Target: 6-carboxy-5,6,7,8-tetrahydropterin synthase, bacterial: MPYELKIETAFAAAHNLLNYCGQCENLHGHNWKIEIYVQGSELDKSGMLIDFKILKDHTNTILDVLDHTYLNELPIFTDKSPSSELIAEYIFIELEKMLSELPVQVKKIVAWESEKAAASFFR
Starting binder, a 63-residue minibinder: GPPPLPNLNDINEELFKEFKEFRKEVKELKKKGGGLSPEDRKEADQIFQYFIQKMQQQQQQQQ

Here is the predicted structure of the unmutated complex.
């Protein structure tokens, strides 16, 4: 697919990760930086794969569920360790649903939990 | 079986109630303004970090 768009956004949240034995690690707070990559081969009449405003609005709708929360209490993480990997996967799947009627595909979501550490989800 | 949710008994119940009220206030701001303004986001992030630090301190004091 010859075209790719990238946007960046962020949210703040807290989580406890579970160790191998299911024990809760200490509470941690992060400002996750989220990178969204979408791709496609069809442009609209204005020469856009998708309007950046539309992509940002959909992304922000997804992130509002996560922003300023304790992730472990959210139903989407029931019995799961809300890791950066699972955060990236959640955003990917939700954005795919929102874009399903458009000729554009979600390529990759990257969740940076710090300046030097990120997890990605892609198909 | 799936692990239980993290136990927050190490955190003061009043602190956790204040945190929940803070989160409700943030949700209301997003609803009224169609999102957080840059100024409101900066303030919300600072208050959020305050709560996280206090919750971490409570956990450490009970270890």
């Amino acid at each position: 697919m010859p075209y790719e768009l990238k946007i960046e956004t962020a949210f703040a949240a807290a989580h406890n990760l579970l160790n191998y034995c299911g024990q809760c690690e200490n509470l941690h707070g992060h400002n996750w930086k989220i990178e969204i990559y979408v791709q496609g081969s069809e442009l609209d009449k204005s020469g856009m794969l998708i309007d950046f405003k539309i992509l940002k609005d959909h992304t922000n709708t997804i992130l509002d569920v996560l922003d300023h929360t304790y992730l472990n209490e959210l139903p989407i993480f029931t019995d799961k360790s809300p890791s950066s990997e699972l955060i990236a996967e959640y955003i990917f799947i939700e954005l795919e649903k929102m874009l399903s009627e458009l000729p554009v595909q979600v390529k990759k979501i990257v969740a940076w939990e710090s300046e030097k550490a990120a997890a990605s989800f892609f198909r | 079986g799936p692990p239980p949710l993290p136990n927050l008994n190490d955190i003061n119940e009043e602190l956790f109630k204040e945190f929940k009220e803070f989160r409700k206030e943030v949700k209301e701001l997003k609803k009224k303004g169609g999102g957080l303004s840059p100024e409101d986001r900066k303030e919300a992030d600072q208050i959020f970090q305050y709560f996280i630090q206090k919750m971490q301190q409570q956990q450490q004091q009970q270890q």

The site on the target combined a small, greasy strand surface (Phe11 to Ala14, Leu18) with His28, the loop Glu25 to Leu27, and a polar rim formed by Asp64, Asp67, His68, Thr69, Tyr70, Asn72 and Glu73. The binder met it with an N-terminal loop and two helices. In the starting model, binder Phe48 on helix 2 lay against target Ala12, Ala13, Ala14 and His68, while binder Lys30 and Arg41 formed salt bridges with the rim aspartates. Structures and effects alike were computed, by comparing modelled interfaces; nothing was measured.

Variant 1: P2T, V26N, K30N

With P2T, V26N and K30N introduced together, the predicted verdict for binding was impairment, and the working design was kept. Binder Pro2 had rested on target Asp79, Val26 on His68, and Lys30 had bridged Asp64 and Asp67. The variant's pose was too uncertain to show replacement contacts. Asn30 carries no charge to offer the two aspartates, which may have contributed, but the three mutations were not separated.

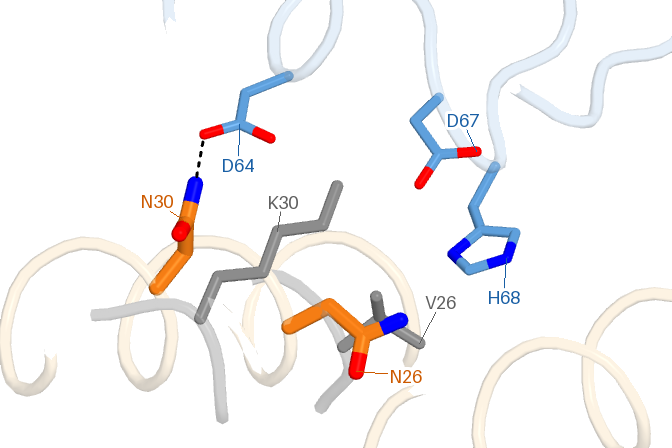
Close-up of K30N and V26N near target Asp64, Asp67 and His68, with old side chains gray, new ones orange and target residues blue. In every panel, a dashed line is a polar contact in that particular model; only those that persist from model to model count as bonds in the text.

Variant 2: K30Y, R41K

Versus the working design, K30Y with R41K was predicted to bind worse, so neither mutation was kept. Both original side chains, one on each helix, had formed salt bridges with target Asp67, and Lys30 had also reached Asp64. The new contacts could not be read reliably. R41K preserves positive charge whereas K30Y removes it, so the loss at position 30 is the more natural suspect, though an unproven one.

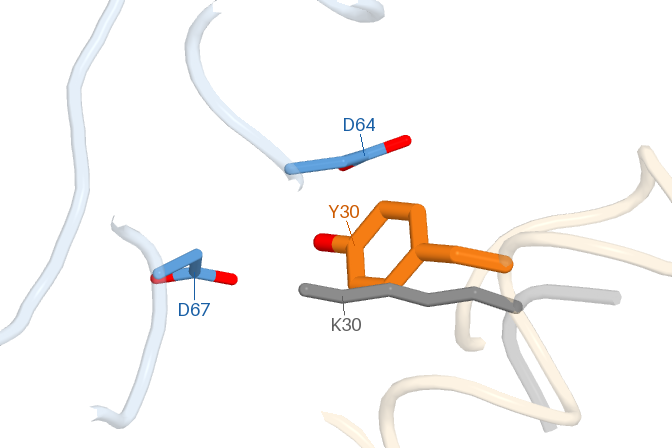
Close-up of K30Y laid onto the earlier pose, near target Asp64 and Asp67.

Variant 3: F48D, Q56E

When introduced into this binder, F48D and Q56E were predicted to impair binding to the target, and the working design stood. Phe48 had covered target Ala12, Ala13, Ala14 and His68 from helix 2; the side chain of Gln56 had hydrogen-bonded to the backbone of Leu27. The variant gave no dependable view of either new residue. A small, charged aspartate probably suited the alanine surface poorly, but Q56E may have shared in the loss.

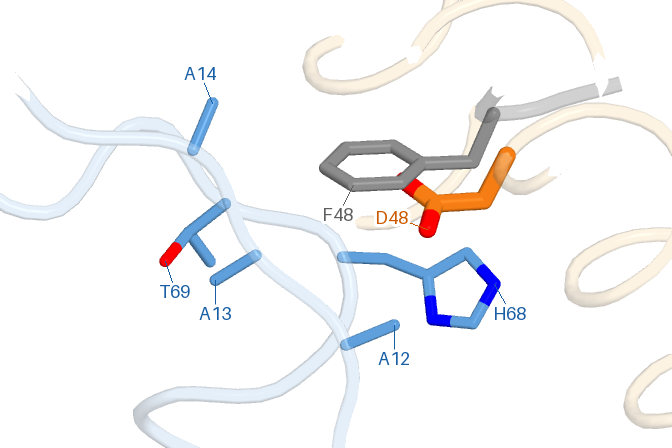
Close-up of F48D near target Ala12, Ala13, Ala14, His68 and Thr69.

Variant 4: R23I, D45L, Q59N

When R23I, D45L and Q59N were modeled, the complex with the target was predicted to be destabilized, and all three were dropped. Arg23 had paired with target Glu73 and lain against His68, Asp45 had hydrogen-bonded to His68, and the Gln59 side chain had reached the backbone of Leu27. The new pose was not trustworthy in detail. Two polar side chains became greasy and one was shortened, a likely cost in hydrogen bonds and charge pairing that cannot be divided among them.

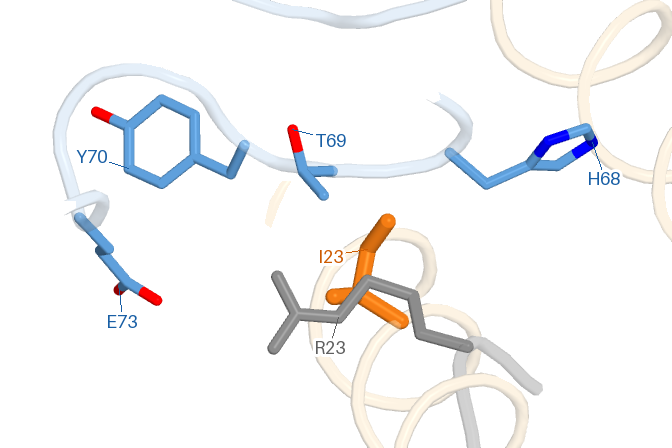
Close-up of R23I near target His68, Thr69, Tyr70 and Glu73.

Variant 5: D45N, F48E

Regarding the target, the D45N, F48E variant was predicted to be a worse binder than the working design, which remained unchanged. Asp45 had hydrogen-bonded to target His68, and Phe48 had covered the alanines beside it. No new contacts could be assigned with confidence. As with F48D, an acid replaced an aromatic ring on a largely nonpolar surface, a plausible source of the loss, although D45N changed at the same time.

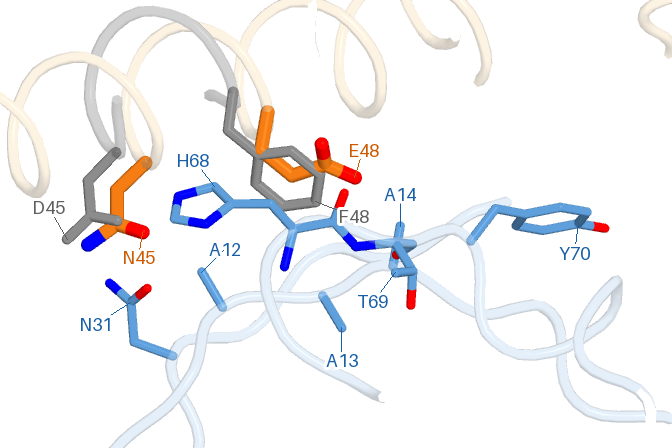
Close-up of F48E and D45N laid onto the earlier pose, near target Ala12, Ala13, Ala14, Asn31, His68, Thr69 and Tyr70.

Variant 6: L8Q, K30E

With L8Q and K30E introduced, the predicted verdict for binding was no change, and the working design was retained. Leu8 in the loop had rested on target Tyr70, and Lys30 had bridged Asp64 and Asp67. In the variant neither position held a lasting contact, because the binder adopted a different pose. Glu30 would be expected to repel the two aspartates, which may have favored the shift; why the overall prediction held level is not explained by the contacts.

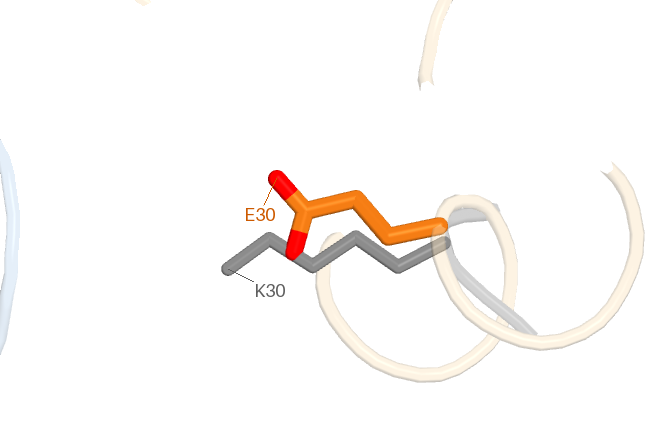
Close-up of K30E with the old binder laid onto the new pose; no target residue is close enough to be drawn.

Variant 7: G33N, Q59E

Versus the working design, G33N with Q59E was predicted to bind better, and both mutations were carried forward. Residue 33, at the end of helix 1, touched the target neither before nor after. On helix 2, Glu59 kept the side-chain hydrogen bond to the backbone of target Leu27, added one to Asn16, and lay against Asn26 and Leu27. These extra polar contacts may explain the gain, though a contribution from G33N was not excluded.

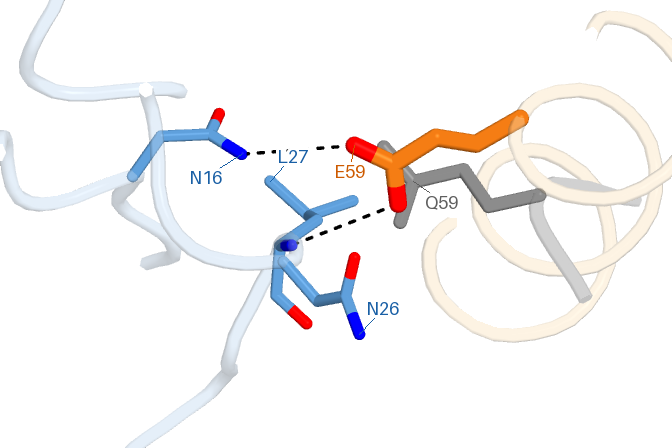
Close-up of Q59E near target Asn16, Asn26 and Leu27.

Variant 8: F16R, F19E, V26A

When introduced into this binder, F16R, F19E and V26A were predicted to impair binding to the target severely, and none was kept. On helix 1, Phe19 had rested on target Thr69, while Phe16 and Val26 had made only slight contact with Glu73 and His68. The new contacts were not resolved. Two aromatic rings gave way to charged side chains and a valine was trimmed, so lost nonpolar surface is a reasonable inference for the set as a whole.

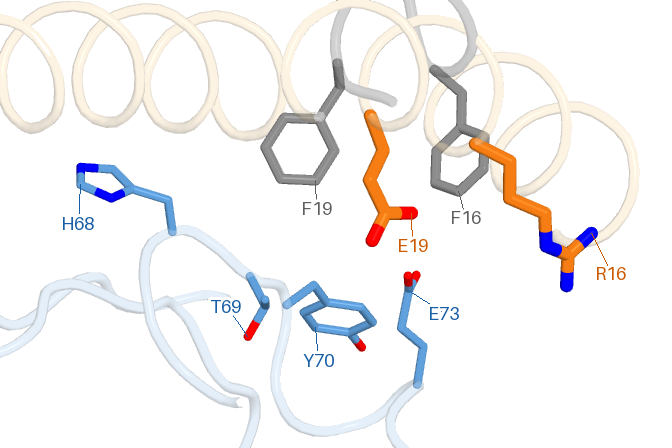
Close-up of F19E and F16R laid onto the earlier pose, near target His68, Thr69, Tyr70 and Glu73.

Variant 9: L8Y, A44L

When L8Y and A44L were modeled, the complex with the target was predicted to be destabilized, leaving the working design in place. Leu8 had lain against target Tyr70, and Ala44 on helix 2 against His68. Neither replacement could be placed confidently. Both side chains are larger than those they replaced, so crowding is possible, but the pair does not show which position was responsible.

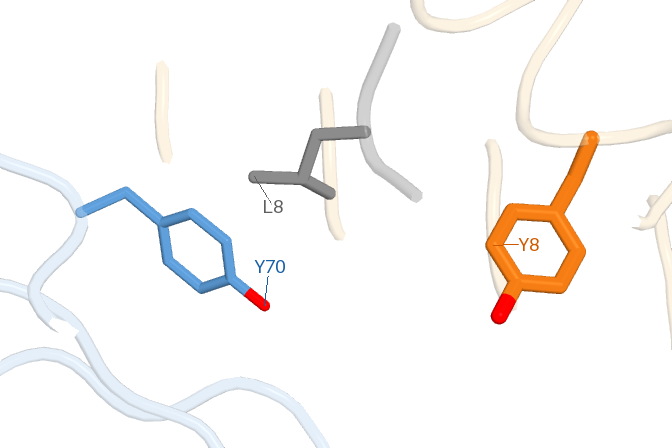
Close-up of L8Y laid onto the earlier pose, near target Tyr70.

Variant 10: F22M, E59P

Regarding the target, the F22M, E59P variant was predicted to be a worse binder than the working design, and it was set aside. Phe22 on helix 1 had lain against target His68; Glu59 had hydrogen-bonded to Asn16 and to the backbone of Leu27. The new contacts were unclear. Proline has no polar side chain with which to replace those hydrogen bonds, a likely handicap, while the loss of the aromatic ring at position 22 may also have counted.

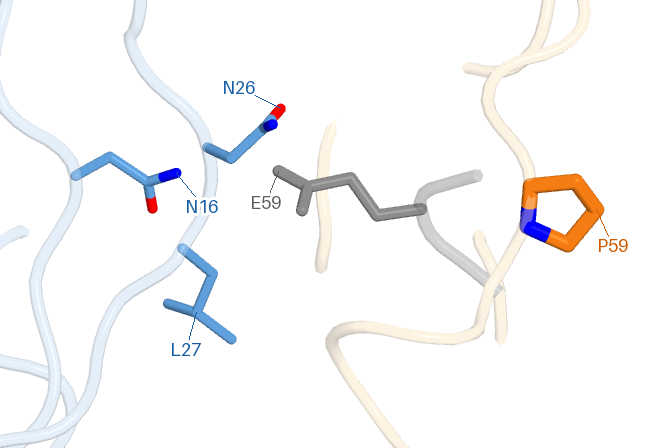
Close-up of E59P laid onto the earlier pose, near target Asn16, Asn26 and Leu27.

Variant 11: L5P, P6L

With L5P and P6L introduced, the predicted verdict for binding was no change, and the working design was not updated. Leu5 had rested on target Leu18 and Asn72; Pro6 had touched Cys24 and hydrogen-bonded through its own backbone to Tyr70. Neither new residue kept a steady contact, and Leu8 also let go of Tyr70. The contacts alone do not explain why these losses left the prediction level.

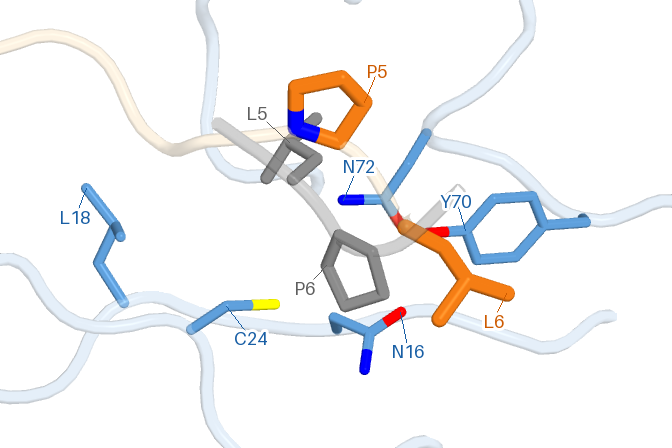
Close-up of L5P and P6L near target Asn16, Leu18, Cys24, Tyr70 and Asn72.

Variant 12: F22S, E59I

Versus the working design, F22S with E59I was predicted to bind far worse, and both were rejected. Phe22 had lain against target His68, and Glu59 had held Asn16 and the Leu27 backbone. The model gave no reliable replacement contacts. Serine lacks the ring and isoleucine cannot hydrogen-bond through its side chain, so either mutation, or both, could account for the large loss.

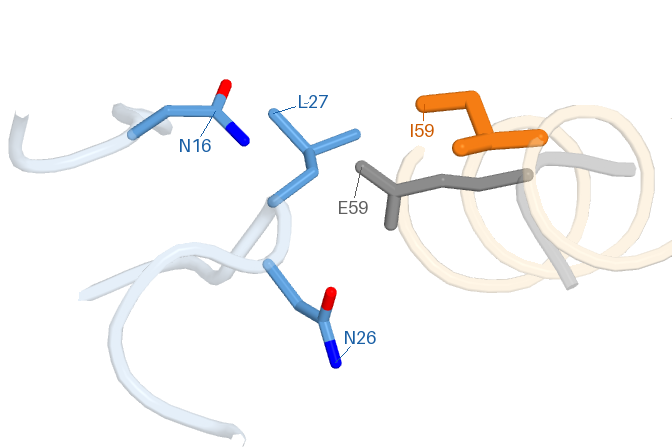
Close-up of E59I near target Asn16, Asn26 and Leu27.

Variant 13: L5P, N7L

When introduced into this binder, L5P and N7L were predicted to improve binding to the target, and both were carried forward. Leu5 had rested on target Leu18 and Asn72, contacts that Pro5 did not steadily replace. Residue 7, previously clear of the target, now grazed Tyr70 as leucine. That slight nonpolar contact may have helped, but it is thin evidence. L5P had given no gain alongside P6L, so its partner evidently mattered.

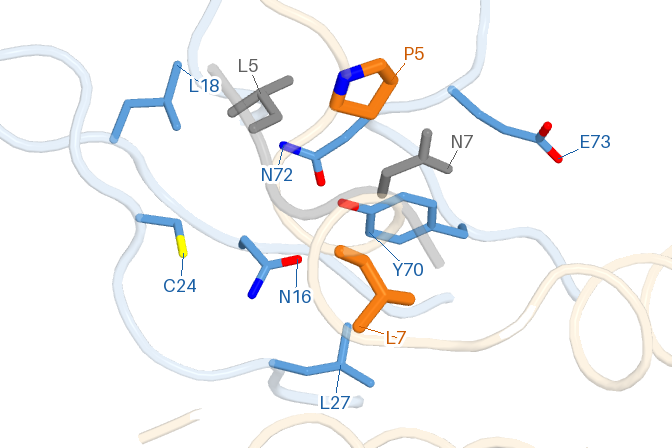
Close-up of L5P and N7L near target Asn16, Leu18, Cys24, Leu27, Tyr70, Asn72 and Glu73.

Variant 14: F22S, E59D

When F22S and E59D were modeled, the complex with the target was predicted to be strongly destabilized, and the working design was unchanged. The starting contacts were again Phe22 against target His68, and Glu59 with Asn16, Asn26 and Leu27. The altered contacts could not be read. Aspartate keeps the charge of glutamate but is shorter, so it may have reached less well; F22S, also present in the E59I variant, is an equally plausible cause.

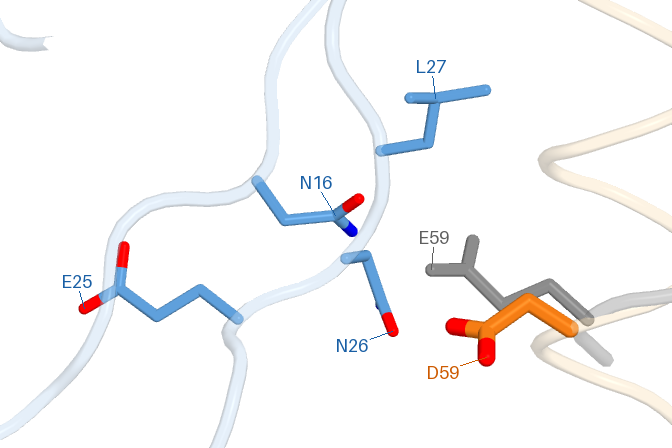
Close-up of E59D laid onto the earlier pose, near target Asn16, Glu25, Asn26 and Leu27.

Variant 15: P5Q, L7A

Regarding the target, the P5Q, L7A variant was predicted to be a worse binder than the working design, so Pro5 and Leu7 stayed. Position 5 had no steady contact before or after. Ala7 lost the slight touch on target Tyr70, and Phe16 on helix 1 also came away from that tyrosine. The smaller alanine offers less nonpolar surface, which may have contributed.

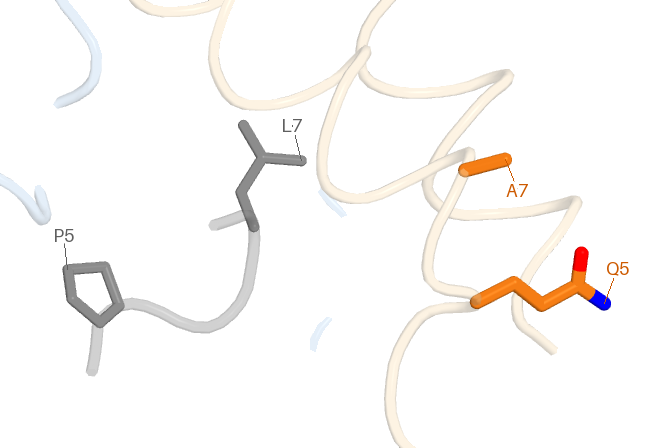
Close-up of L7A and P5Q with the old binder laid onto the new pose; no target residue is close enough to be drawn.

Variant 16: I11L, I52V, M55F

With I11L, I52V and M55F introduced, the predicted verdict for binding was improvement, and all three were carried forward. Residue 11 stayed clear of the target. On helix 2, Val52 kept target Leu27 but lost Ala14, and Phe55 only grazed Leu27. Elsewhere, the backbones of Pro6 and Leu8 gained hydrogen bonds to Tyr70 and Glu73, and Leu7 settled on Glu73, while Phe16, Phe19 and Arg23 lost contacts with Tyr70 or Thr69. The gain may therefore have come through the loop rather than the mutated positions.

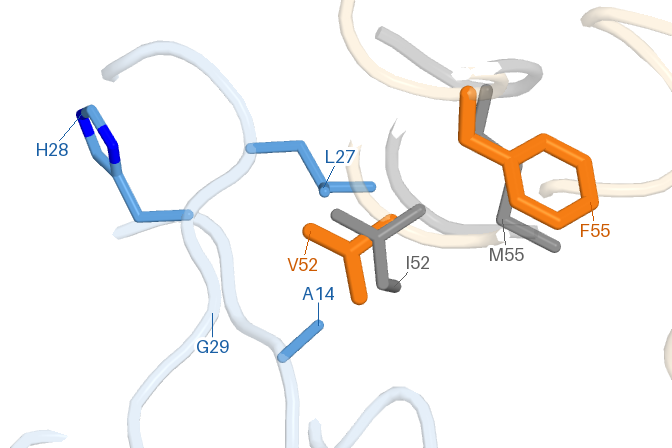
Close-up of I52V and M55F near target Ala14, Leu27, His28 and Gly29.

Variant 17: L8M, Q56N

Versus the working design, L8M with Q56N was predicted to bind far worse, and neither was kept. Leu8 had lain against target Tyr70 while its backbone hydrogen-bonded to Glu73; the Gln56 side chain had reached the backbone of Leu27. The new arrangement was unresolved. Asparagine is shorter than glutamine and may have fallen short of Leu27, but L8M was not tested apart from it.

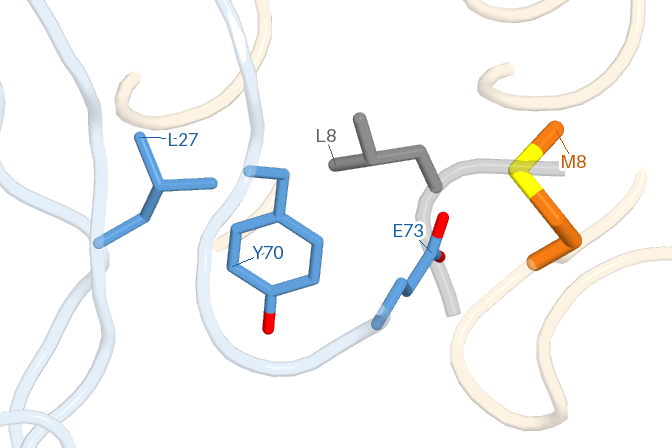
Close-up of L8M laid onto the earlier pose, near target Leu27, Tyr70 and Glu73.

Variant 18: K24A, E59Q

When introduced into this binder, K24A and E59Q were predicted to improve binding to the target, and both were carried forward. Residue 24 on helix 1 made no steady contact in either form. Gln59, the residue originally present, gave up the hydrogen bond to target Asn16 but kept Asn26 and the Leu27 backbone, and Val52 regained Ala14. The contacts do not clearly explain the gain, nor do they separate the two mutations.

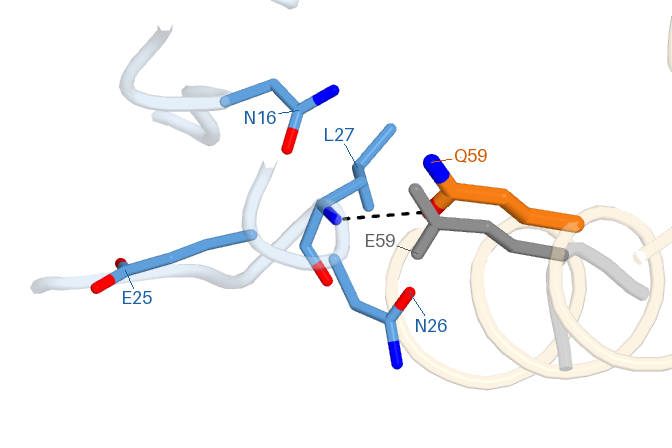
Close-up of E59Q near target Asn16, Glu25, Asn26 and Leu27.

Final design

The last working design was the best overall, and was predicted to bind far better than the starting binder: GPPPPPLLNDLNEELFKEFKEFRAEVKELKKKNGGLSPEDRKEADQIFQYFVQKFQQQQQQQQ

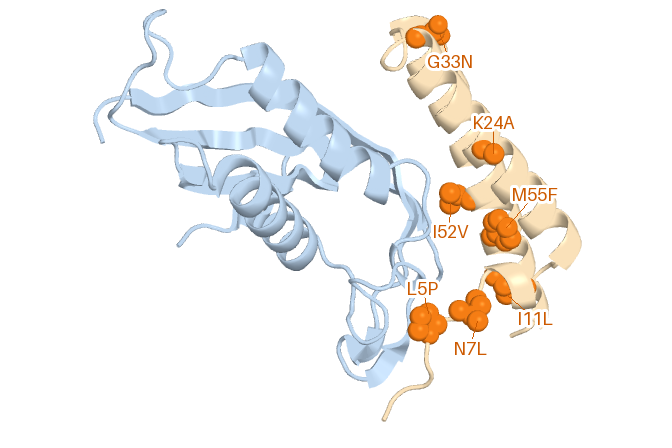
The whole final complex, with the target pale blue, the binder pale orange, and side chains that differ from the start shown as orange spheres.

What this target wants from a binder

The predictions favor an aromatic residue at binder position 48, over target Ala12, Ala13, Ala14 and His68; both acids tried there came with losses. They also favor Phe22 against His68, since methionine and serine appeared only in weaker variants, always beside a change at position 59.

Facing target Asp64 and Asp67, positive charge at positions 30 and 41 is the sensible choice. Asparagine and tyrosine at 30 accompanied losses, whereas glutamate accompanied a shifted pose and no net change. Asp45 is worth keeping for its hydrogen bond to His68, despite lying near Asp67: leucine and asparagine there both came in weaker variants.

Near target Leu27, the predictions favor glutamine at position 56 and a long polar side chain, glutamine or glutamate, at 59. Shorter, greasy or proline replacements at 59 all came with losses, though never alone. Valine at 52 and phenylalanine at 55 belong to a favorable set.

In the loop, Pro5, Pro6, Leu7 and Leu8 suit the surface around Leu18, Tyr70 and Glu73, though no single one has been shown to drive the gain. Above all, avoid placing acids on the alanine surface or stripping several nonpolar side chains from helix 1 at once.